The binder covered a largely hydrophobic surface of a PepSY domain-containing protein: two helical stretches and the loop between them, with lysines and an arginine along one side and aromatic and aliphatic side chains across the rest.

Target sequence: MKNYLMKRYDLTNKEGYKIAIQDFRLITFAAVSLCLWAIFNPSRKKQKQTAEELIKQGKSNGVKEMEIIMEDRTGLHLDVPIKDVNIKTEIGSEGKTVVKVTYK

Starting minibinder, 92 residues: VTKEIKKLFEELDEIEEDIDDEVDDDFKDLKKYIKENRKVFKEILKMIEDDEDLDDDEKEDKKELLKEFAEIYIEMVKEEREELREEFKKLQ

Modelled complex:
């Protein structure tokens, strides 16, 4: 039960973006453009914006915990103006950043 | 592949027109998302076609990927339309 409320998105590759688009289908129509541009014209800014949108939509969808894998230190600069959300960023393997999100 | 992608753009236009007759505000939001995302697909196609650093095979590969995402998006839109129609019907 609790484990299906935990979401993990690896934004360092196109398969992670496919999962993100499919998982948040109902709420992600606006976010689809962020994912498409991140795939076809990659930038750290687009990856940051996609992670921020995923975190916002996780709140709306009743997600309890979320983990987002990001390039470099991009995860250190997330701006998510949502109450009752705890965001911790850790250095992962191979220079990637792991953003751990807990929803209250 | 370009011709197939343009047919998918026409399919999005048809869905947008189909829901334009729906009176509920939730359909208005879906219509807005379809319009915005279709524009993004068109801009990406133009970026691929205009990229002087890509050869014809590379352009074709990127267009196939774009087509795949357009097909996924159309399926998501069709499912959302049906879910909204079911929700509206239950409220009556």
């Amino acid at each position: 039960m609790k484990n299906y409320l935990m979401k993990r998105y690896d934004l360092t590759n196109k398969e992670g973006y496919k999962i993100a688009i499919q998982d948040f289908r109902l709420i992600t129509f606006a976010a689809v453009s962020l994912c498409l541009w991140a795939i076809f014209n990659p930038s750290r800014k687009k990856q940051k914006q996609t992670a921020e949108e995923l975190i916002k939509q996780g709140k709306s969808n009743g997600v309890k915990e979320m983990e987002i894998i990001m390039e470099d230190r991009t995860g250190l600069h997330l701006d998510v103006p949502i109450k009752d959300v705890n965001i911790k960023t850790e250095i992962g393997s191979e220079g990637k950043t792991v953003v751990k999100v807990t929803y209250k | 592949v370009t011709k197939e992608i343009k047919k998918l753009f026409e399919e999005l236009d048809e869905i947008e027109e189909d829901i334009d007759d729906e009176v509920d505000d939730d359909f208005k939001d879906l219509k807005k998302y379809i319009k915005e995302n279709r524009k993004v697909f068109k801009e990406i196609l133009k970026m691929i076609e205009d990229d002087e650093d890509l050869d014809d095979d590379e352009k074709e590969d990127k267009k196939e990927l774009l087509k795949e995402f357009a097909e996924i998006y159309i399926e998501m839109v069709k499912e959302e339309r049906e879910e909204l129609r079911e929700e509206f019907k239950k409220l009556q």

At the start, the binder's second helix lay along target F29, L36, W37 and F40, while its third also reached target K14, K18, I21 and R25. Every structure and binding effect described here was computed, not measured.

## Candidate 1

With E to R at position 36, N to H at position 37 and L to T at position 65, the binder was predicted to grip the target better. H37 traded a hydrogen bond to the target's F29 backbone for packing against F29, V32 and S33. T65 stayed against target F40 and hydrogen-bonded to K14, while binder R36 made no lasting contact. All three entered the working design, their separate contributions unknown.

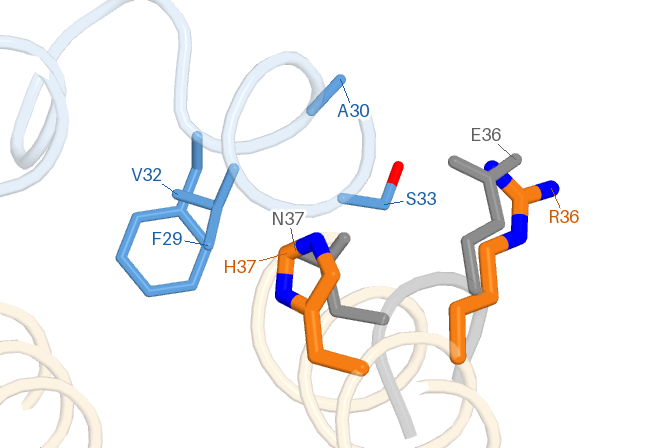
Replacements N to H at position 37 and E to R at position 36 near target F29, V32 and S33, with old side chains gray, new ones orange and target residues blue. Only one of the repeated predictions is pictured each time, with dashes for its possible hydrogen bonds; a bond that most other predictions lack is treated as absent in the text.

## Candidate 2

Replacing L with S at position 30, I with V at position 48 and E with R at position 68 sharply reduced predicted affinity. No reliable complex emerged. Shorter side chains may have loosened packing against target F29 and F40, and arginine put a positive charge where glutamate had paired with target K18.

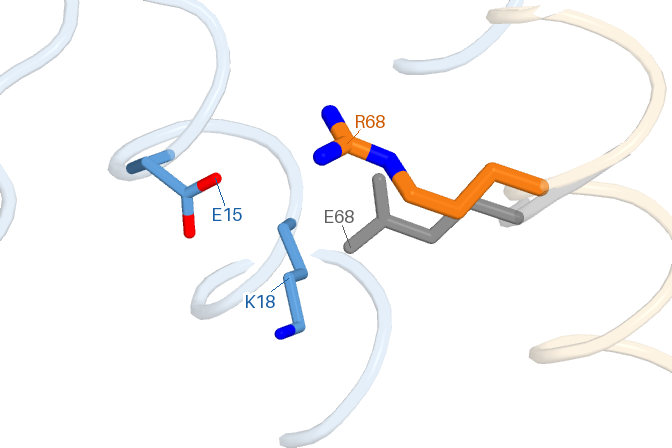
E to R at position 68, beside target E15 and K18.

## Candidate 3

The form with K to W at position 62 was expected to grip far less tightly. The lysine had only grazed target F40, and the variant could not be placed with confidence, so the contacts left the loss unexplained.

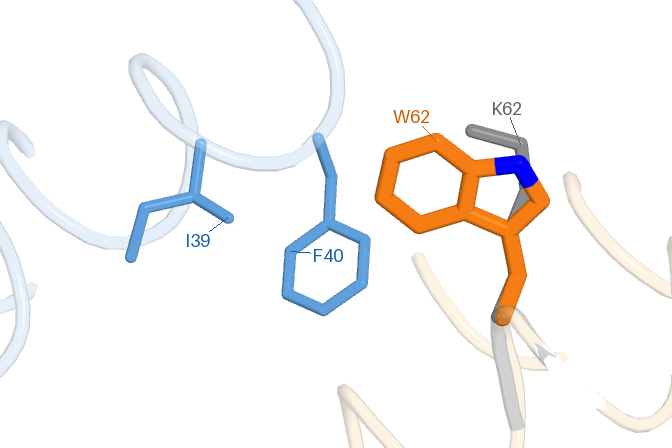
K to W at position 62, overlaid on the earlier pose near target I39 and F40.

## Candidate 4

E to R at position 80, placed in the working design, shifted predicted binding favorably. Both side chains rested against L26 in the target loop, so the contacts offered no clear reason. R80 was kept.

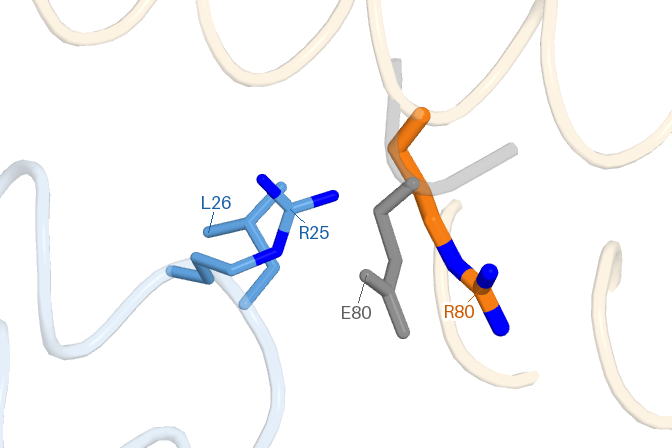
E to R at position 80, near target R25 and L26.

## Candidate 5

The replacements were H to A at position 37, F to A at position 69 and M to S at position 76. The modelled hold was far looser, with no dependable pose. The old side chains had covered target F29, I21, L36 and their neighbors, so shrinking them together probably removed much of the hydrophobic contact.

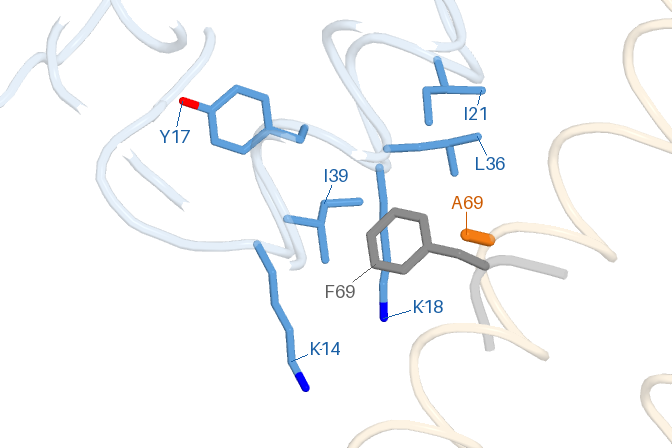
F to A at position 69, among target K18, I21, L36 and I39.

## Candidate 6

With Y to D at position 33, the binder was predicted to grip much worse. Tyrosine had touched target L26 and F29; aspartate reached only F29, and binder M76 lost target I21. In this setting, aspartate apparently gave up packing without gaining a polar partner.

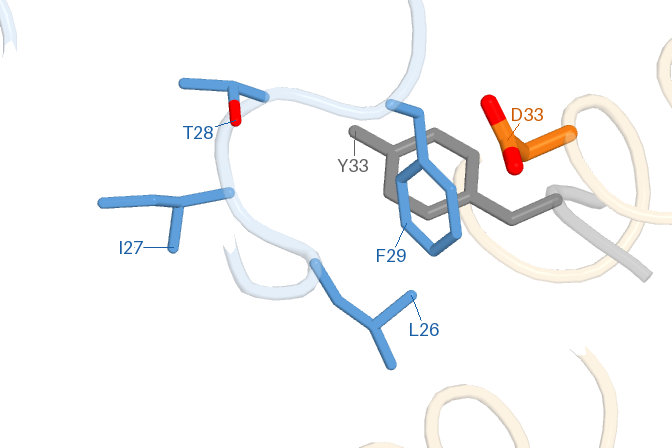
Y to D at position 33, beside target L26 through F29.

## Candidate 7

The M to E replacement at position 47 reduced computed affinity. Methionine had spanned target W37 and F40, whereas glutamate met only W37. A carboxylate probably suited this aromatic patch poorly, and new contacts elsewhere, with target I27 and Q22, did not compensate.

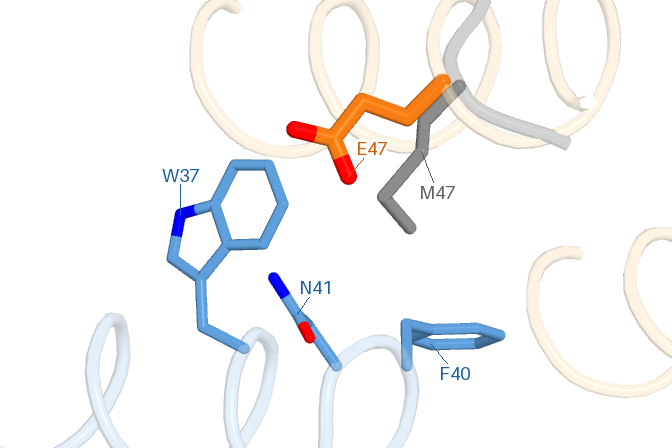
M to E at position 47, near target W37, F40 and N41.

## Candidate 8

The form carrying I to T at position 44, T to R at position 65 and E to T at position 68 gripped far less tightly in the prediction. Its placement was uncertain. Possible costs included I44's hydrophobic fit against target L36, W37 and F40, T65's hydrogen bond to target K14, and E68's salt bridge to target K18.

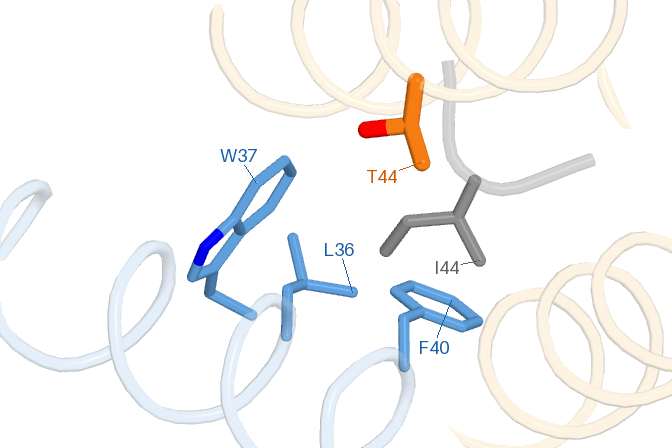
I to T at position 44, facing target L36, W37 and F40.

## Candidate 9

R to K at position 36, H to R at position 37 and I to A at position 72 together shifted predicted binding very unfavorably. No convincing arrangement was found. R36 had lacked a steady partner, but H37 had engaged target F29 and V32, and I72 target K18 and Q22, making those two replacements the likelier causes.

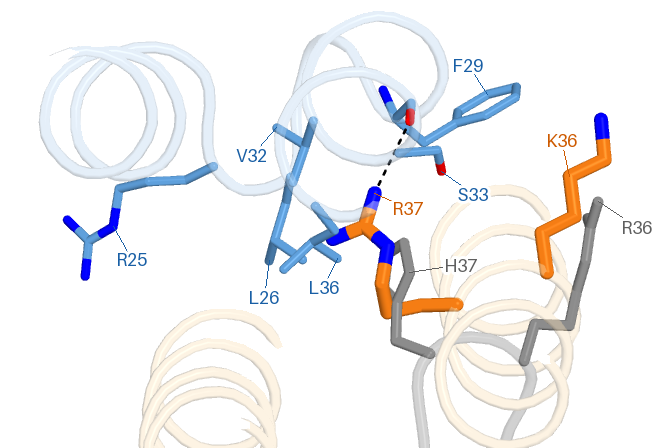
H to R at position 37 and R to K at position 36, near target F29 and V32.

## Candidate 10

The change was M to A at position 76, and the computed hold became much looser. Methionine had lain against target I21, R25 and L26; alanine scarcely reached R25. The position seemed to need a long side chain to fill the space beside the loop.

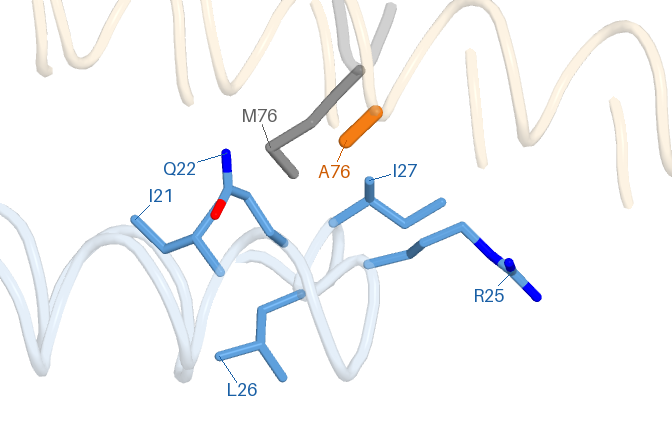
M to A at position 76, near target I21, R25 and L26.

## Candidate 11

With E to W at position 43, the binder's predicted grip was far worse. Either residue leaned on target W37, and binder M76 gained contact with target Q22. Nothing in these contacts explained the decline.

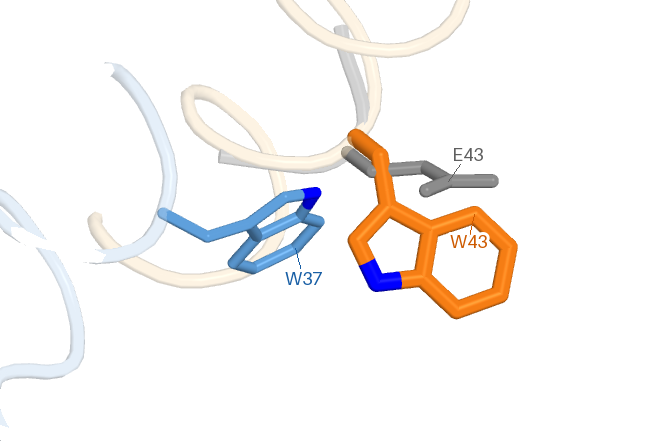
E to W at position 43, beside target W37.

## Candidate 12

The H to L replacement at position 37 lowered expected affinity. Leucine still touched target F29 but lost the backbone hydrogen bond and the contact with V32, although binder Y73 gained target I21 and L36. Leucine's shape may have fitted this spot less well.

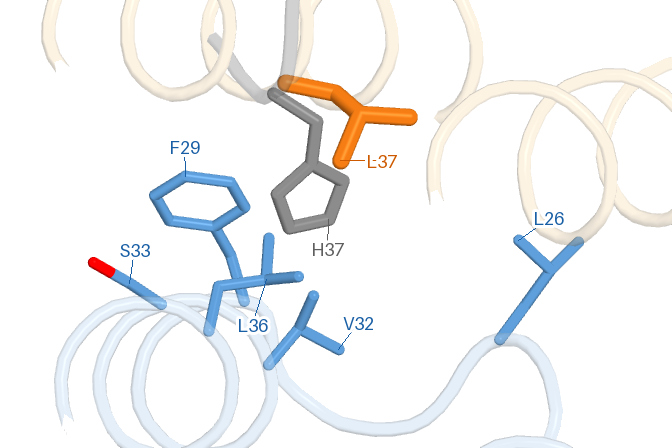
H to L at position 37, near target F29 and V32.

## Candidate 13

The form with Y to F at position 33, V to L at position 40 and E to F at position 43 was modelled to grip much less tightly, and gave no trustworthy pose. The original residues had met target L26, F29, L36 and W37. Extra bulk near W37 was a possible, unconfirmed cause.

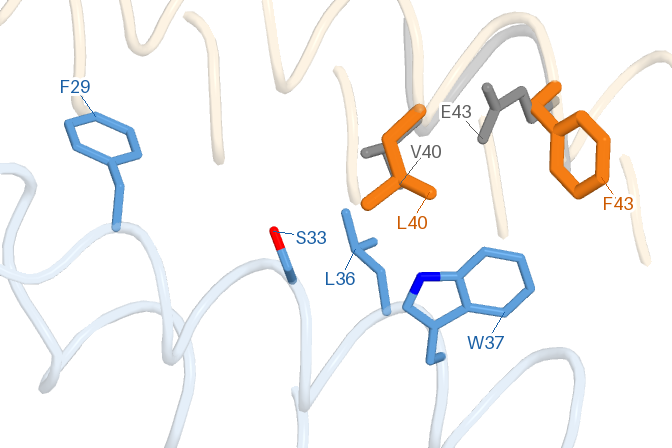
V to L at position 40 and E to F at position 43, near target L36 and W37.

## Candidate 14

R to I at position 36, introduced into the working design, shifted computed binding unfavorably. Neither residue contacted the target consistently, leaving the reason unclear.

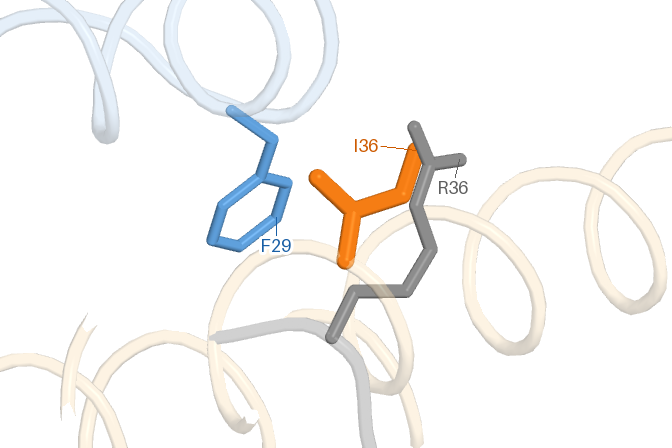
R to I at position 36, with target F29.

## Candidate 15

The replacements were Y to D at position 33, H to V at position 37 and E to N at position 75. The predicted hold was tighter, and all three were carried forward. D33 now lay against target T28 and hydrogen-bonded to the F29 backbone. V37 gave up histidine's backbone bond but still covered target F29 and V32. Binder Y73 gained packing and a backbone hydrogen bond at target I27, while position 75 remained without a steady partner.

The same aspartate had been costly alone in candidate 6. Perhaps the compact valine let it approach the backbone, although no candidate isolated that effect.

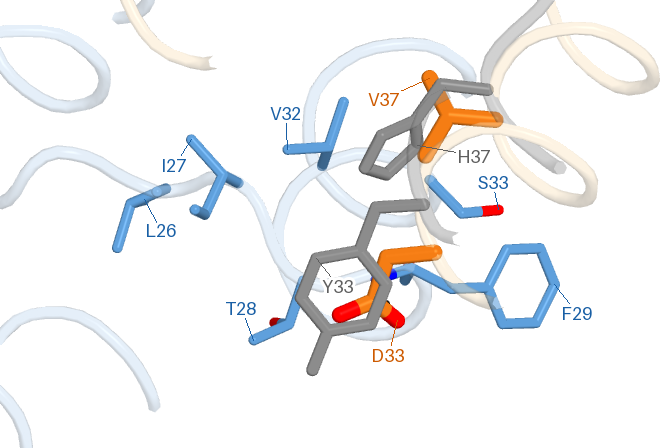
H to V at position 37 and Y to D at position 33, near target T28, F29 and V32.

## Candidate 16

With T to Y at position 65, L to Y at position 66 and E to Q at position 79, the binder was expected to grip far worse. Y65 bonded to the target's K14 backbone and touched I39 instead of F40, while Y66 retained target F40. Q79 lost the salt bridge to target R25, and binder Y73 its bond to target I27. Added bulk or the lost polar contacts could have been responsible.

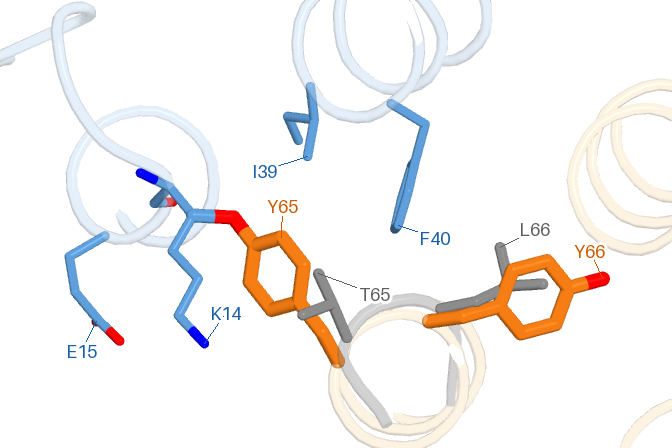
T to Y at position 65 and L to Y at position 66, near target K14, I39 and F40.

## Candidate 17

The E to W replacement at position 79 was roughly neutral for predicted affinity and was not kept. Packing against target R25 replaced the salt bridge, and binder F69 gained target K14. This seemingly even trade suggested that the bridge was dispensable.

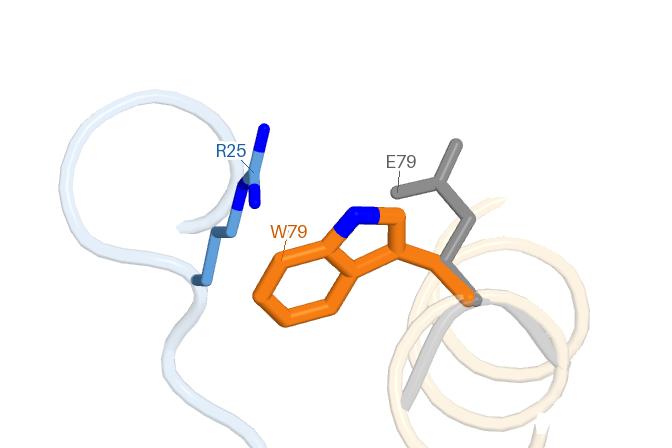
E to W at position 79, beside target R25.

## Candidate 18

The form with D to E at position 33, R to K at position 36 and E to L at position 68 was computed to grip about as tightly. E33 preserved aspartate's contacts, and K36 rested on target F29, as R36 by now did. L68 only brushed target K18, giving up salt bridges to K14 and K18 but removing a negative charge near target E15. Those effects may have cancelled. The working design stayed unchanged.

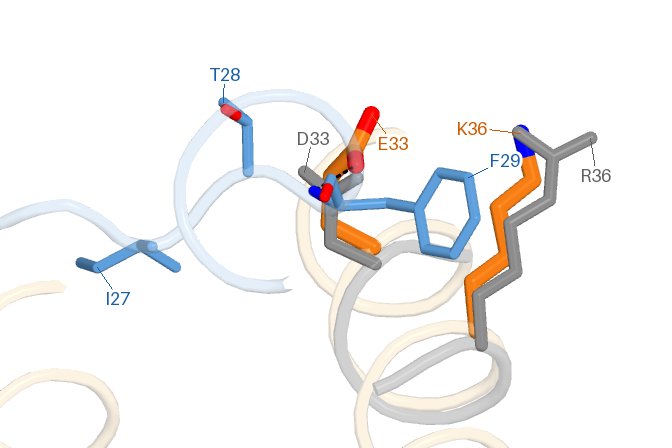
D to E at position 33 and R to K at position 36, near target T28 and F29.

## Candidate 19

L to F at position 45, placed in the working design, shifted predicted binding favorably and was kept. Neither residue made steady contact with the target, so any benefit was presumably indirect, perhaps through the binder's own packing.

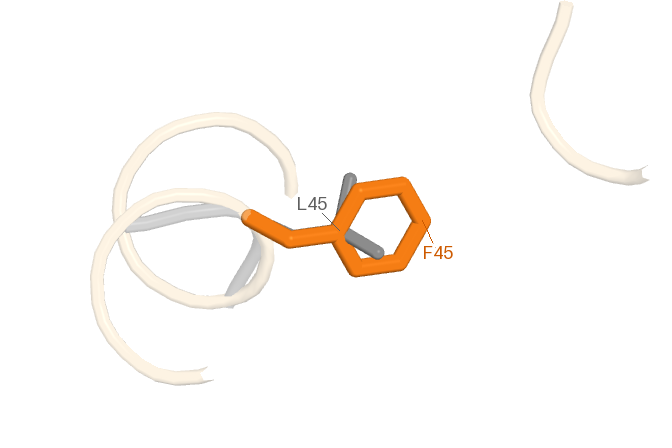
L to F at position 45, with no target residue close enough to show.

## The resulting design

Candidate 19 was the best overall, with far better predicted binding than the starting design. It carried D33, R36, V37, F45, T65, N75 and R80.

Final sequence: VTKEIKKLFEELDEIEEDIDDEVDDDFKDLKKDIKRVRKVFKEIFKMIEDDEDLDDDEKEDKKETLKEFAEIYINMVKERREELREEFKKLQ

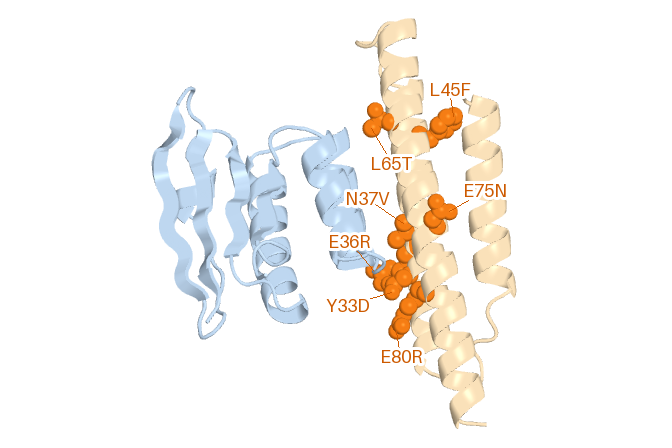
The final complex, with the target pale blue, the binder pale orange and side chains that differ from the start as orange spheres.

The predictions favored a hydrophobic center: binder V40, I44 and M47 over target L36, W37 and F40, with binder F69 and M76 against target I21. Single replacements most directly supported long, nonpolar side chains at positions 47 and 76. Near the target loop, they favored an acidic residue at binder position 33 paired with compact V37, alongside a Y73 bonded to the target backbone. They also preferred arginine at 80 and phenylalanine at 45, and accepted arginine or lysine at 36. Small, polar T65 appeared to suit target K14, while the salt bridges from binder positions 68 and 79 looked replaceable.

The predictions argued against shrinking the hydrophobic center, and against glutamate at 47, isoleucine at 36, leucine at 37, tryptophan at 43 or 62, and aspartate at 33 on its own. Larger residues at 40, 65 and 66 also warranted caution, though they were tried only alongside other replacements.